The target is NAD(P)H-dependent oxidoreductase subunit E from Bacillota, possibly a single domain of it.

Target sequence: MKIEICVGSSCTMMSAMNILDYFEDWAENMRERAEEAEVEIEEIEVIPIKCRRNCKGAYDASPVVYINGEIIENANNDKILEEIFKVYDFKGLM

Starting nanobody, numbered sequentially rather than by an antibody scheme: QVQLQESGGGLVQPGGSLRLSCAASGSISSFELLGWYRQPPGKQREWVATIFRSGSTEYADSVKGRFAISRDNAKNTVYLQMNDLKPEDTAVYYCNAYLNRENSWGQGTQVTVSS

A model of the two together, with the target as the first chain:
């Protein structure tokens, strides 16, 4: 699973770095739990990316996050967690 | 850490229904995730259902359409309504709460589905 977090100038002002920090730590906790339980999990990649300005026109969609390429606009931790549960098998670790 | 206590488990015939309750010792309204897991006999614990802070819900494929998770923030209680129960639903059911990268677990309640 790939979590891409836009850290461009618009997104950075809207706490994108807090989102990045949260999910980097979340991914590390998942790896630790998997190792302790001796369970294999799908790799989790948390990647800061440059702003792509995918929202043009009269409104601002920042911060923007992509999960396996699917966009989340006006992202926060709750929205991102909801999308993760749709695409990721936790193997009982969470 | 919140303390969680499950109740409502028991013995039921196939096709029957049960409602599990999970009482929390404190407020549940701020928790990022509230959920149910189960451990079938001789198997690893598996995810069943989650309710998010927003009120959205997600279910394991094996229980979709049969189980419903809900919560009552005023009573600090999470529920699992289990309908059309099958023998493969036999397990110890655990309540789970997730906040700030930490999990809290209940002690579990036994559900047995047998003819």
């Amino acid at each position: 699973m790939k979590i891409e977090i836009c850290v461009g100038s618009s997104c950075t002002m809207m706490s994108a770095m807090n989102i990045l920090d949260y999910f980097e730590d979340w991914a590390e906790n998942m790896r630790e739990r998997a190792e302790e339980a001796e369970v294999e999990i799908e790799e989790i990649e948390v990647i800061p990316i440059k702003c792509r300005r995918n929202c043009k026109g009269a409104y601002d969609a920042s911060p923007v996050v992509y999960i396996n390429g699917e966009i989340i606009e006006n992202a926060n931790n709750d929205k991102i967690l909801e999308e993760i549960f749709k695409v990721y098998d936790f193997k009982g670790l969470m | 850490q919140v303390q969680l206590q499950e109740s409502g488990g028991g013995l039921v015939q196939p096709g029957g229904s049960l409602r599990l309750s999970c009482a929390a010792s404190g407020s549940i309204s701020s928790f990022e995730l509230l959920g149910w897991y189960r451990q079938p006999p001789g198997k690893q614990r598996e995810w069943v259902a989650t309710i998010f802070r927003s009120g959205s819900t997600e279910y394991a494929d094996s229980v979709k359409g049969r189980f419903a998770i809900s919560r009552d923030n005023a009573k600090n209680t999470v529920y699992l309504q289990m309908n059309d129960l099958k023998p493969e639903d036999t397990a110890v059911y655990y309540c789970n709460a997730y906040l700030n990268r930490e999990n809290s677990w209940g002690q579990g309640t036994q559900v047995t589905v047998s003819s």

Every structure and every effect on binding described here is computed, not measured.

## Trial 1: position 98

We begin in the binder's CDR3, with Y to A at position 98. The tyrosine rests against the target's M94. Predicted affinity falls, and we keep the starting design. No reliable pose emerges for the variant, so we can only suppose that the ring helps seat the loop in this sequence.

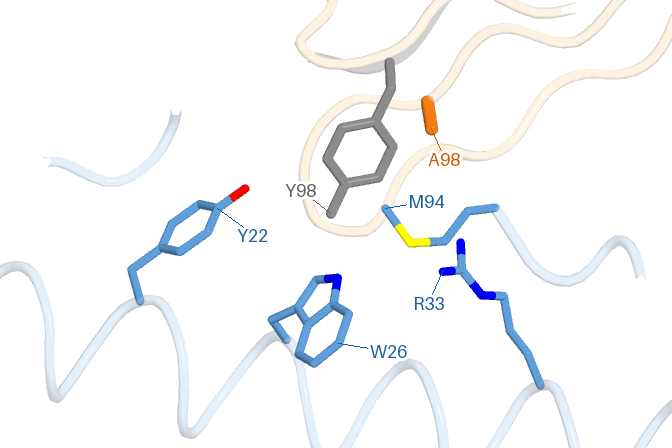
Y to A at position 98 near target Y22, W26, R33 and M94, with the old side chain gray, the new one orange and target residues blue. Dashes in these pictures mark polar contacts in a single prediction; the text follows the consensus of the predictions, so the two can differ.

## Trial 2: positions 56, 99 and 103

Here we combine S to T at position 56 in CDR2 with L to S at position 99 and N to S at position 103 in CDR3. S56 grazes the target's E82, L99 has no lasting contact, and N103 brushes the target's R33.

Predicted affinity rises, and all three substitutions carry forward. T56 now hydrogen-bonds to E82, while the two serines engage the target no more than their predecessors. The new bond may help, but we cannot credit any one substitution.

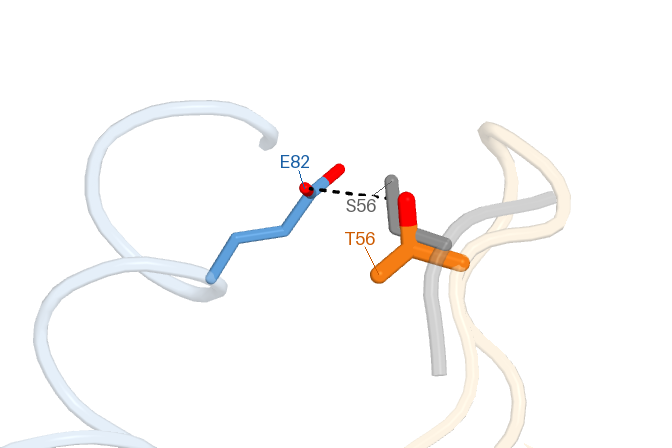
S to T at position 56, beside target E82.

## Trial 3: position 53

Next is R to Y at position 53 in CDR2, where the arginine lies against the target's D78 and forms a salt bridge with it. Predicted affinity falls sharply, and R53 stays. The variant cannot be placed with confidence. Tyrosine has no positive charge to offer the aspartate, which is the likely problem.

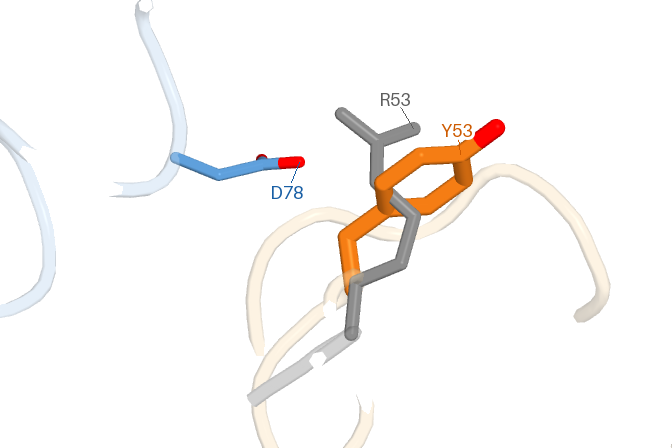
R to Y at position 53, with target D78.

## Trial 4: position 52

One residue back, we try F to I at position 52. The phenylalanine sits against E82 and F85 on a target helix. The result is a fall in predicted affinity, so we retain F52. With no trustworthy pose to inspect, our best guess is that a branched side chain cannot replace the broad, flat face of the ring.

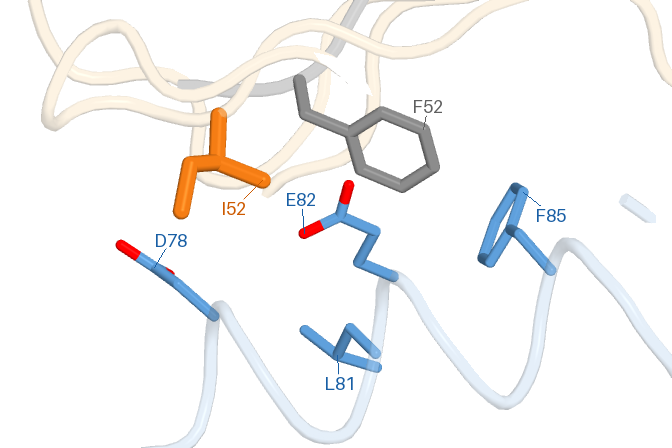
F to I at position 52, among target D78, L81, E82 and F85.

## Trial 5: position 98

We return to Y to A at position 98, now on the design carrying T56, S99 and S103. Here the tyrosine contacts the target's W26 as well as M94. Predicted affinity rises sharply, and this becomes the best design so far.

Alanine still reaches M94, and its surroundings adjust. Binder E32, L33 and E58 gain contact with target M94, F90 and F85, respectively. E32 stops leaning on target Y22, and binder Y37 loses its hydrogen bond to the M94 backbone.

Removing the ring may let the surfaces settle together more closely. Since the same substitution lowered predicted affinity in trial 1, its value evidently depends on the rest of the binder, perhaps on how the nearby serines shape CDR3.

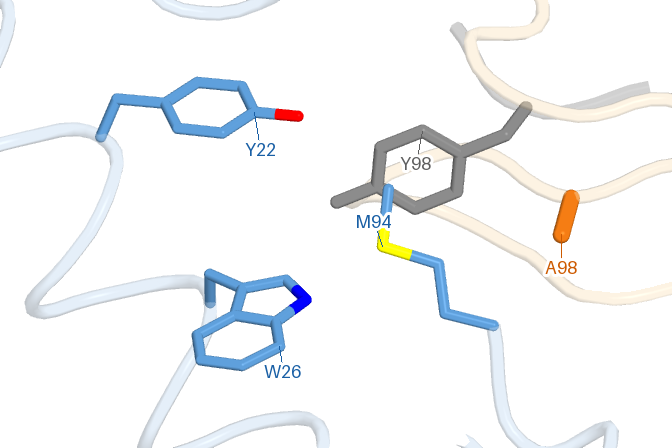
Y to A at position 98, with target Y22, W26 and M94.

## Trial 6: position 103

Now consider S to L at position 103. At this stage the serine hydrogen-bonds to the backbone of the target's G92. Predicted affinity rises, and we carry the leucine forward.

L103 nestles against the target's R33 and L93. The serine's bond is gone, as is one from binder N100 to target N29. Leucine suits both another leucine and the hydrocarbon stem of an arginine, and burying that surface probably outweighs the lost bonds.

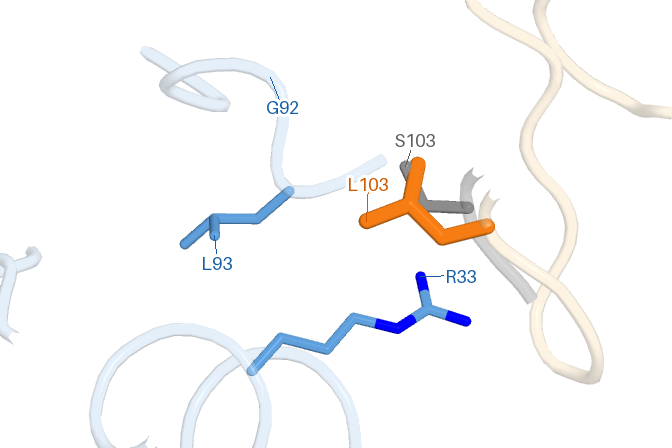
S to L at position 103, near target R33, G92 and L93.

## Trial 7: position 52

With F to Y at position 52, we add a hydroxyl to the ring that contacts target E82 and F85. This brings a large fall in predicted affinity, and we keep phenylalanine.

Tyrosine touches the same residues. Elsewhere, binder E58 leaves F85, and binder N100 trades its hydrogen bond to the target's Y22 backbone for one to N29. The hydroxyl may fit poorly in a snug site, although the contacts hardly explain so large an effect.

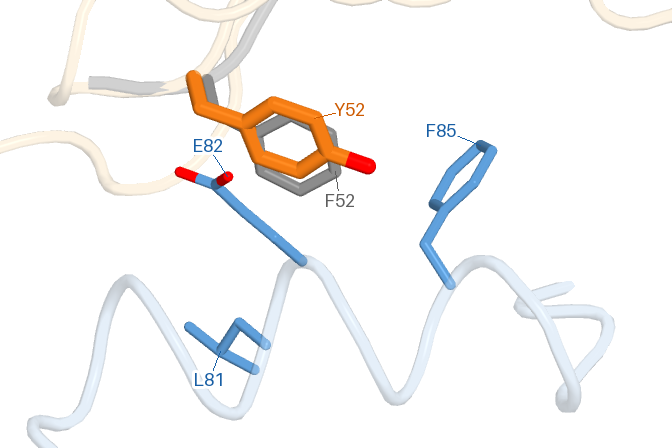
F to Y at position 52, against target L81, E82 and F85.

## Trial 8: position 56

Take T to Y at position 56, where threonine both touches and hydrogen-bonds to the target's E82. Predicted affinity is about the same, so T56 remains. The tyrosine gives up the bond but lies along target E82 and K86, while binder F52 picks up target L81. The added contact may make up for the bond, or the bond may be worth little.

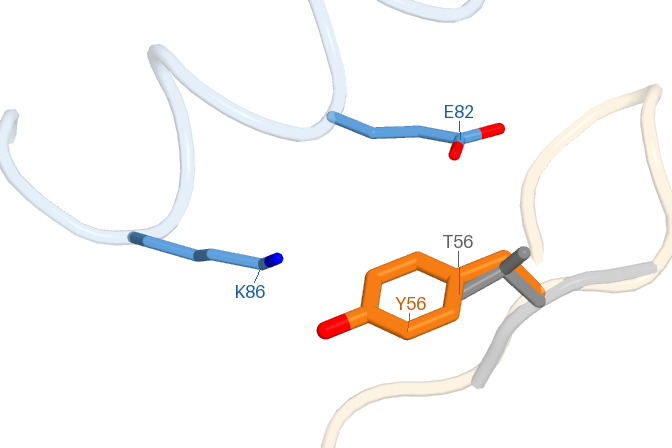
T to Y at position 56, with target E82 and K86.

## Trial 9: position 50

The substitution here is T to Y at position 50, a CDR2 threonine resting on the target's F85. Predicted affinity falls, and we set the variant aside.

Tyrosine still meets F85, but binder W47 and E58 lose it, and binder L33 loses target F90. New contacts from E58 to target K86 and from binder N100 to target N29 apparently do not compensate. The larger side chain seems to push its neighbours off the target.

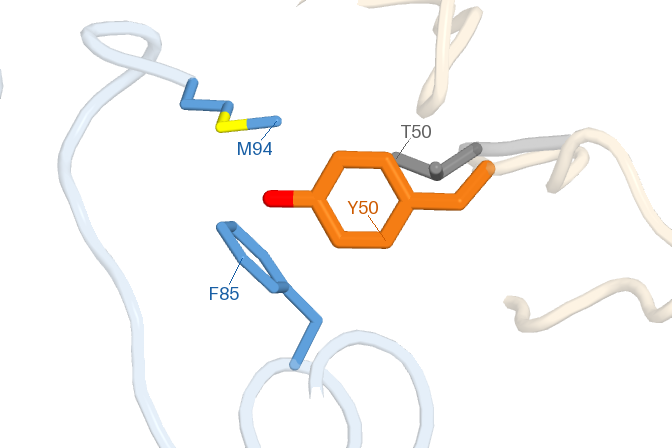
T to Y at position 50, near target F85 and M94.

## Trial 10: position 50

The same threonine, against target F85, now undergoes T to K at position 50. Again predicted affinity falls, and T50 stays.

Lysine only skims F85, and binder L33, W47 and E58 lose the same contacts as with tyrosine. This comes despite new hydrogen bonds from binder Y37 and N96 to the target's G92 backbone, and from N100 to N29. Two very different side chains cause the same disruption, which suggests that the space calls for something small.

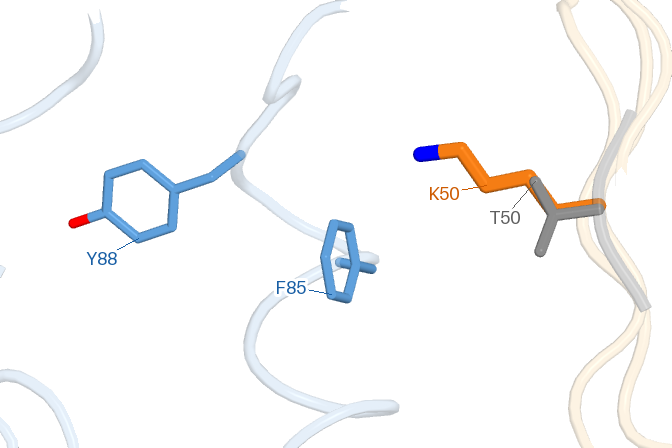
T to K at position 50, with target F85 and Y88.

## Trial 11: position 56

What about T to K at position 56, replacing the threonine that hydrogen-bonds to target E82? Predicted affinity holds roughly steady, and the best design so far stands. Lysine touches E82 without that bond and brings its charge near the target's K86, so attraction and repulsion may cancel. Taken with the tyrosine result, this suggests a tolerant position whose hydrogen bond is dispensable.

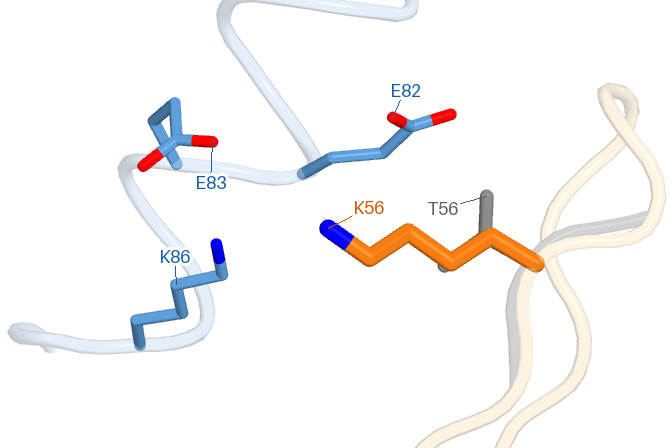
T to K at position 56, near target E82, E83 and K86.

## Trial 12: position 32

We move to CDR1 for E to I at position 32. The glutamate hydrogen-bonds to the target's Y22 and contacts L81 and M94. Predicted affinity falls, so we keep E32.

Isoleucine touches target D78 and L81 but loses Y22 and M94. Binder L33 also lets go of target F90, and binder T56 of E82, though a few contacts form elsewhere. Glutamate probably suits the site because it combines a stem that packs with a tip that accepts the tyrosine's hydrogen bond.

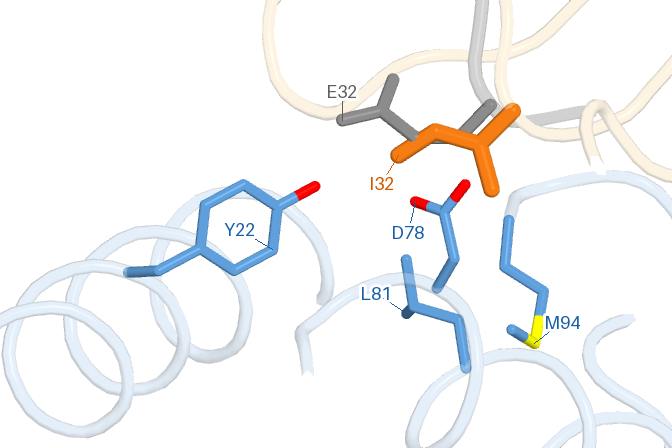
E to I at position 32, among target Y22, D78, L81 and M94.

## Trial 13: positions 50, 58 and 99

This trial joins T to W at position 50, E to Y at position 58 and S to R at position 99. T50 and E58 both contact the target's F85, and the S99 backbone hydrogen-bonds to target R33. Together they give a steep fall in predicted affinity, and none is kept.

W50 stays on F85, Y58 shifts to target K86, and R99 preserves the backbone bond. CDR3 gains polar contacts with target D25 and N29 but loses its bond to Y22, and binder L33 loses F90. Crowding at position 50 would fit the earlier trials, but we cannot separate the three effects.

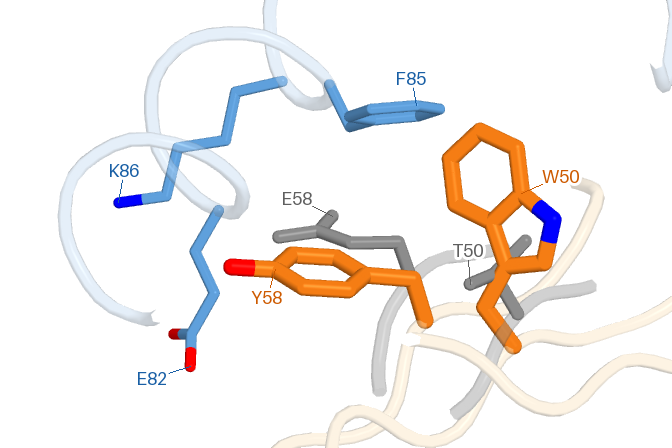
T to W at position 50 and E to Y at position 58, with target E82, F85 and K86.

## Trial 14: position 100

In CDR3 we try N to P at position 100. The asparagine lies against target Y22 and W26 and hydrogen-bonds to the Y22 backbone, while its own backbone bonds to target N29 and R33. Predicted affinity falls, and N100 is retained.

Proline keeps the bonds to N29 and R33 and touches Y22 and M94, but loses W26 and the bond to Y22. Binder R101 gains a salt bridge to target D25, apparently to little avail. The missing W26 contact or proline's rigid backbone could be responsible.

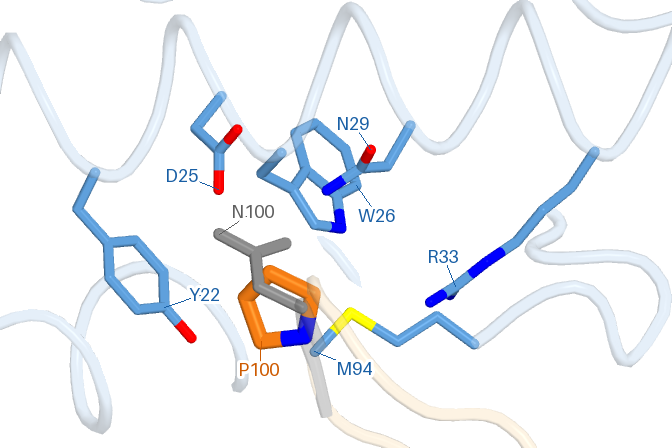
N to P at position 100, with target Y22, D25, W26, N29, R33 and M94.

## Trial 15: positions 52, 98 and 100

We now combine F to Y at position 52, A to V at position 98 and N to I at position 100. On the target, F52 contacts E82 and F85, A98 contacts M94, and N100 engages Y22, W26, N29 and R33.

Predicted affinity falls a long way, and we discard the set. No dependable pose is found. Y52 was already costly alone, so we learn little about the valine or isoleucine.

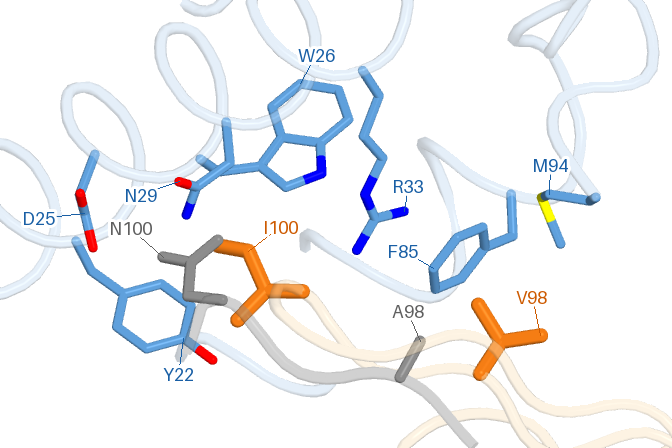
A to V at position 98 and N to I at position 100, near target Y22, W26, N29, R33 and M94.

## Trial 16: position 101

Next comes R to N at position 101 in CDR3. This arginine formed a salt bridge with target D25 in the starting design, but now only grazes R33. Predicted affinity is essentially unchanged, and R101 stays. Asparagine is just as peripheral, so the position probably contributes little in the current pose.

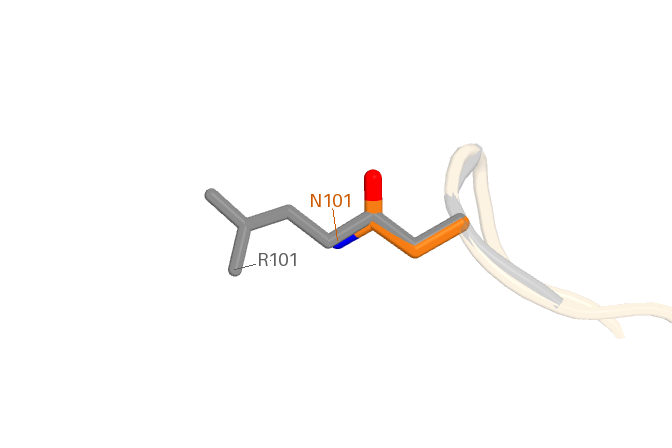
R to N at position 101, with no target residue close enough to be drawn.

## Trial 17: positions 52, 54 and 99

Here we make F to Y at position 52, S to D at position 54 and S to N at position 99. F52 rests on target E82 and F85, S54 hydrogen-bonds to E82, and the S99 backbone bonds to target R33. We see a large fall in predicted affinity and keep none of them.

The binder adopts a different pose. Y52 meets the target's V7 and K50, D54 forms a salt bridge with that lysine, and N99 skims target E24, V46 and P48. In the original pose, aspartate would face the like-charged E82. That may encourage the move, but its effect is tangled with the others, including the unfavorable Y52.

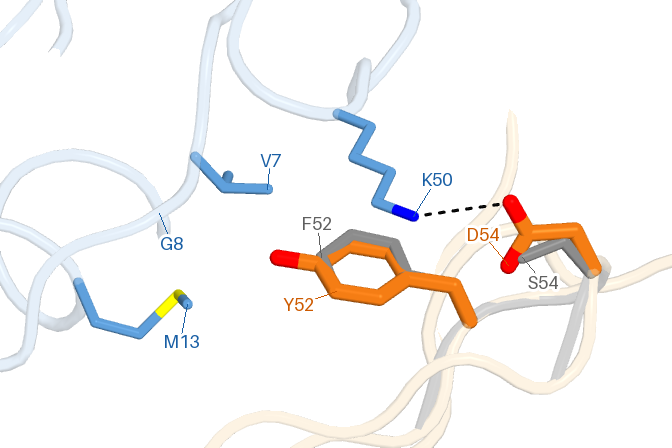
F to Y at position 52 and S to D at position 54, with the old binder laid onto the new pose near target V7, G8, M13 and K50.

## Trial 18: position 52

Consider F to L at position 52, replacing the ring that lies on target E82 and F85. Predicted affinity falls steeply, and F52 stays. Leucine keeps E82 but loses F85, and binder N100 loses its bond to the target's Y22 backbone. With isoleucine, tyrosine and leucine all falling short, the site appears to need a flat ring with no polar tip.

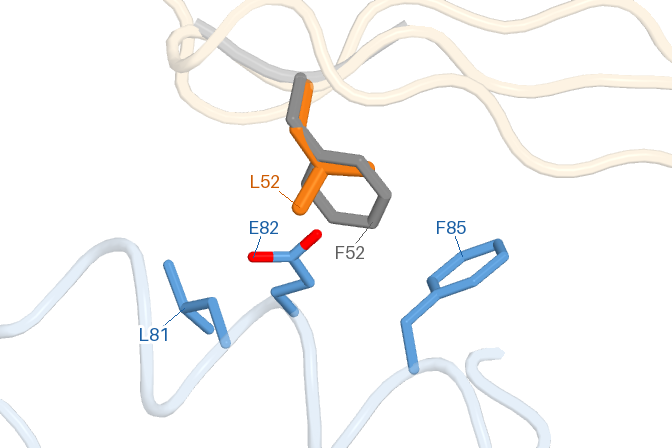
F to L at position 52, with target L81, E82 and F85.

## Trial 19: position 100

We try N to M at position 100, where asparagine contacts target Y22 and W26 and hydrogen-bonds to Y22, N29 and R33. Predicted affinity stays about level, so we keep N100.

Methionine retains only the backbone bond to R33, but spreads across target Y22, D25, W26 and M94. Binder Y37 and N96 also gain bonds to the target's G92 backbone. Broader packing seems able to replace the lost bonds, and unlike proline, methionine preserves both the W26 contact and a flexible backbone.

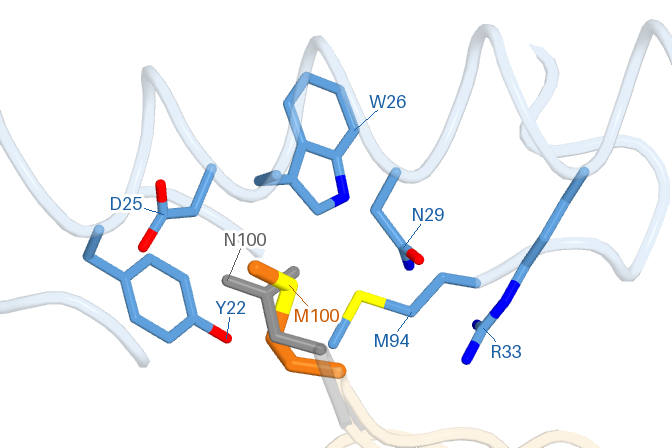
N to M at position 100, with target Y22, D25, W26, N29, R33 and M94.

## What this target wants

The best design overall comes from trial 6. It carries T56, A98, S99 and L103, has a confidently modelled interface, and far exceeds the starting design in predicted affinity.

Final sequence: QVQLQESGGGLVQPGGSLRLSCAASGSISSFELLGWYRQPPGKQREWVATIFRSGTTEYADSVKGRFAISRDNAKNTVYLQMNDLKPEDTAVYYCNAASNRELSWGQGTQVTVSS

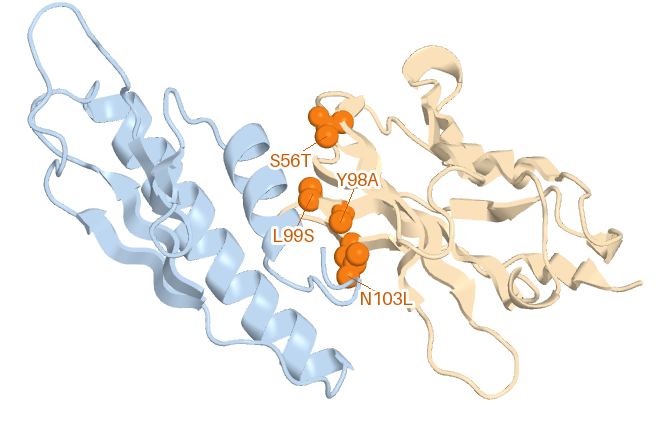
The final complex, with the target pale blue, the binder pale orange and the side chains that differ from the start shown as orange spheres.

Along the target helix bearing D78, E82 and F85, the predictions favor a closely fitted CDR2. That means phenylalanine at binder position 52, a positive arginine at 53 facing D78, and a small threonine at 50, which leaves room for binder L33, W47 and E58 around F85. Binder S54 supplies a hydrogen bond to E82, though it was never changed alone. In CDR1, glutamate at 32 is favored for reaching the target's Y22.

In CDR3, the predictions favor a hydrophobic leucine at 103 against target R33 and L93, and a small alanine at 98 against M94, the latter only with the substitutions from trial 2 in place. Position 100 accepts asparagine or methionine, both of which cover target Y22 and W26. Positions 56 and 101 look tolerant.

The predictions argue against bulky or long side chains at 50, even close relatives of phenylalanine at 52, giving up the charge at 53, isoleucine at 32 and proline at 100. They also suggest that extra hydrogen bonds elsewhere do not make up for disturbed packing around the target's F85.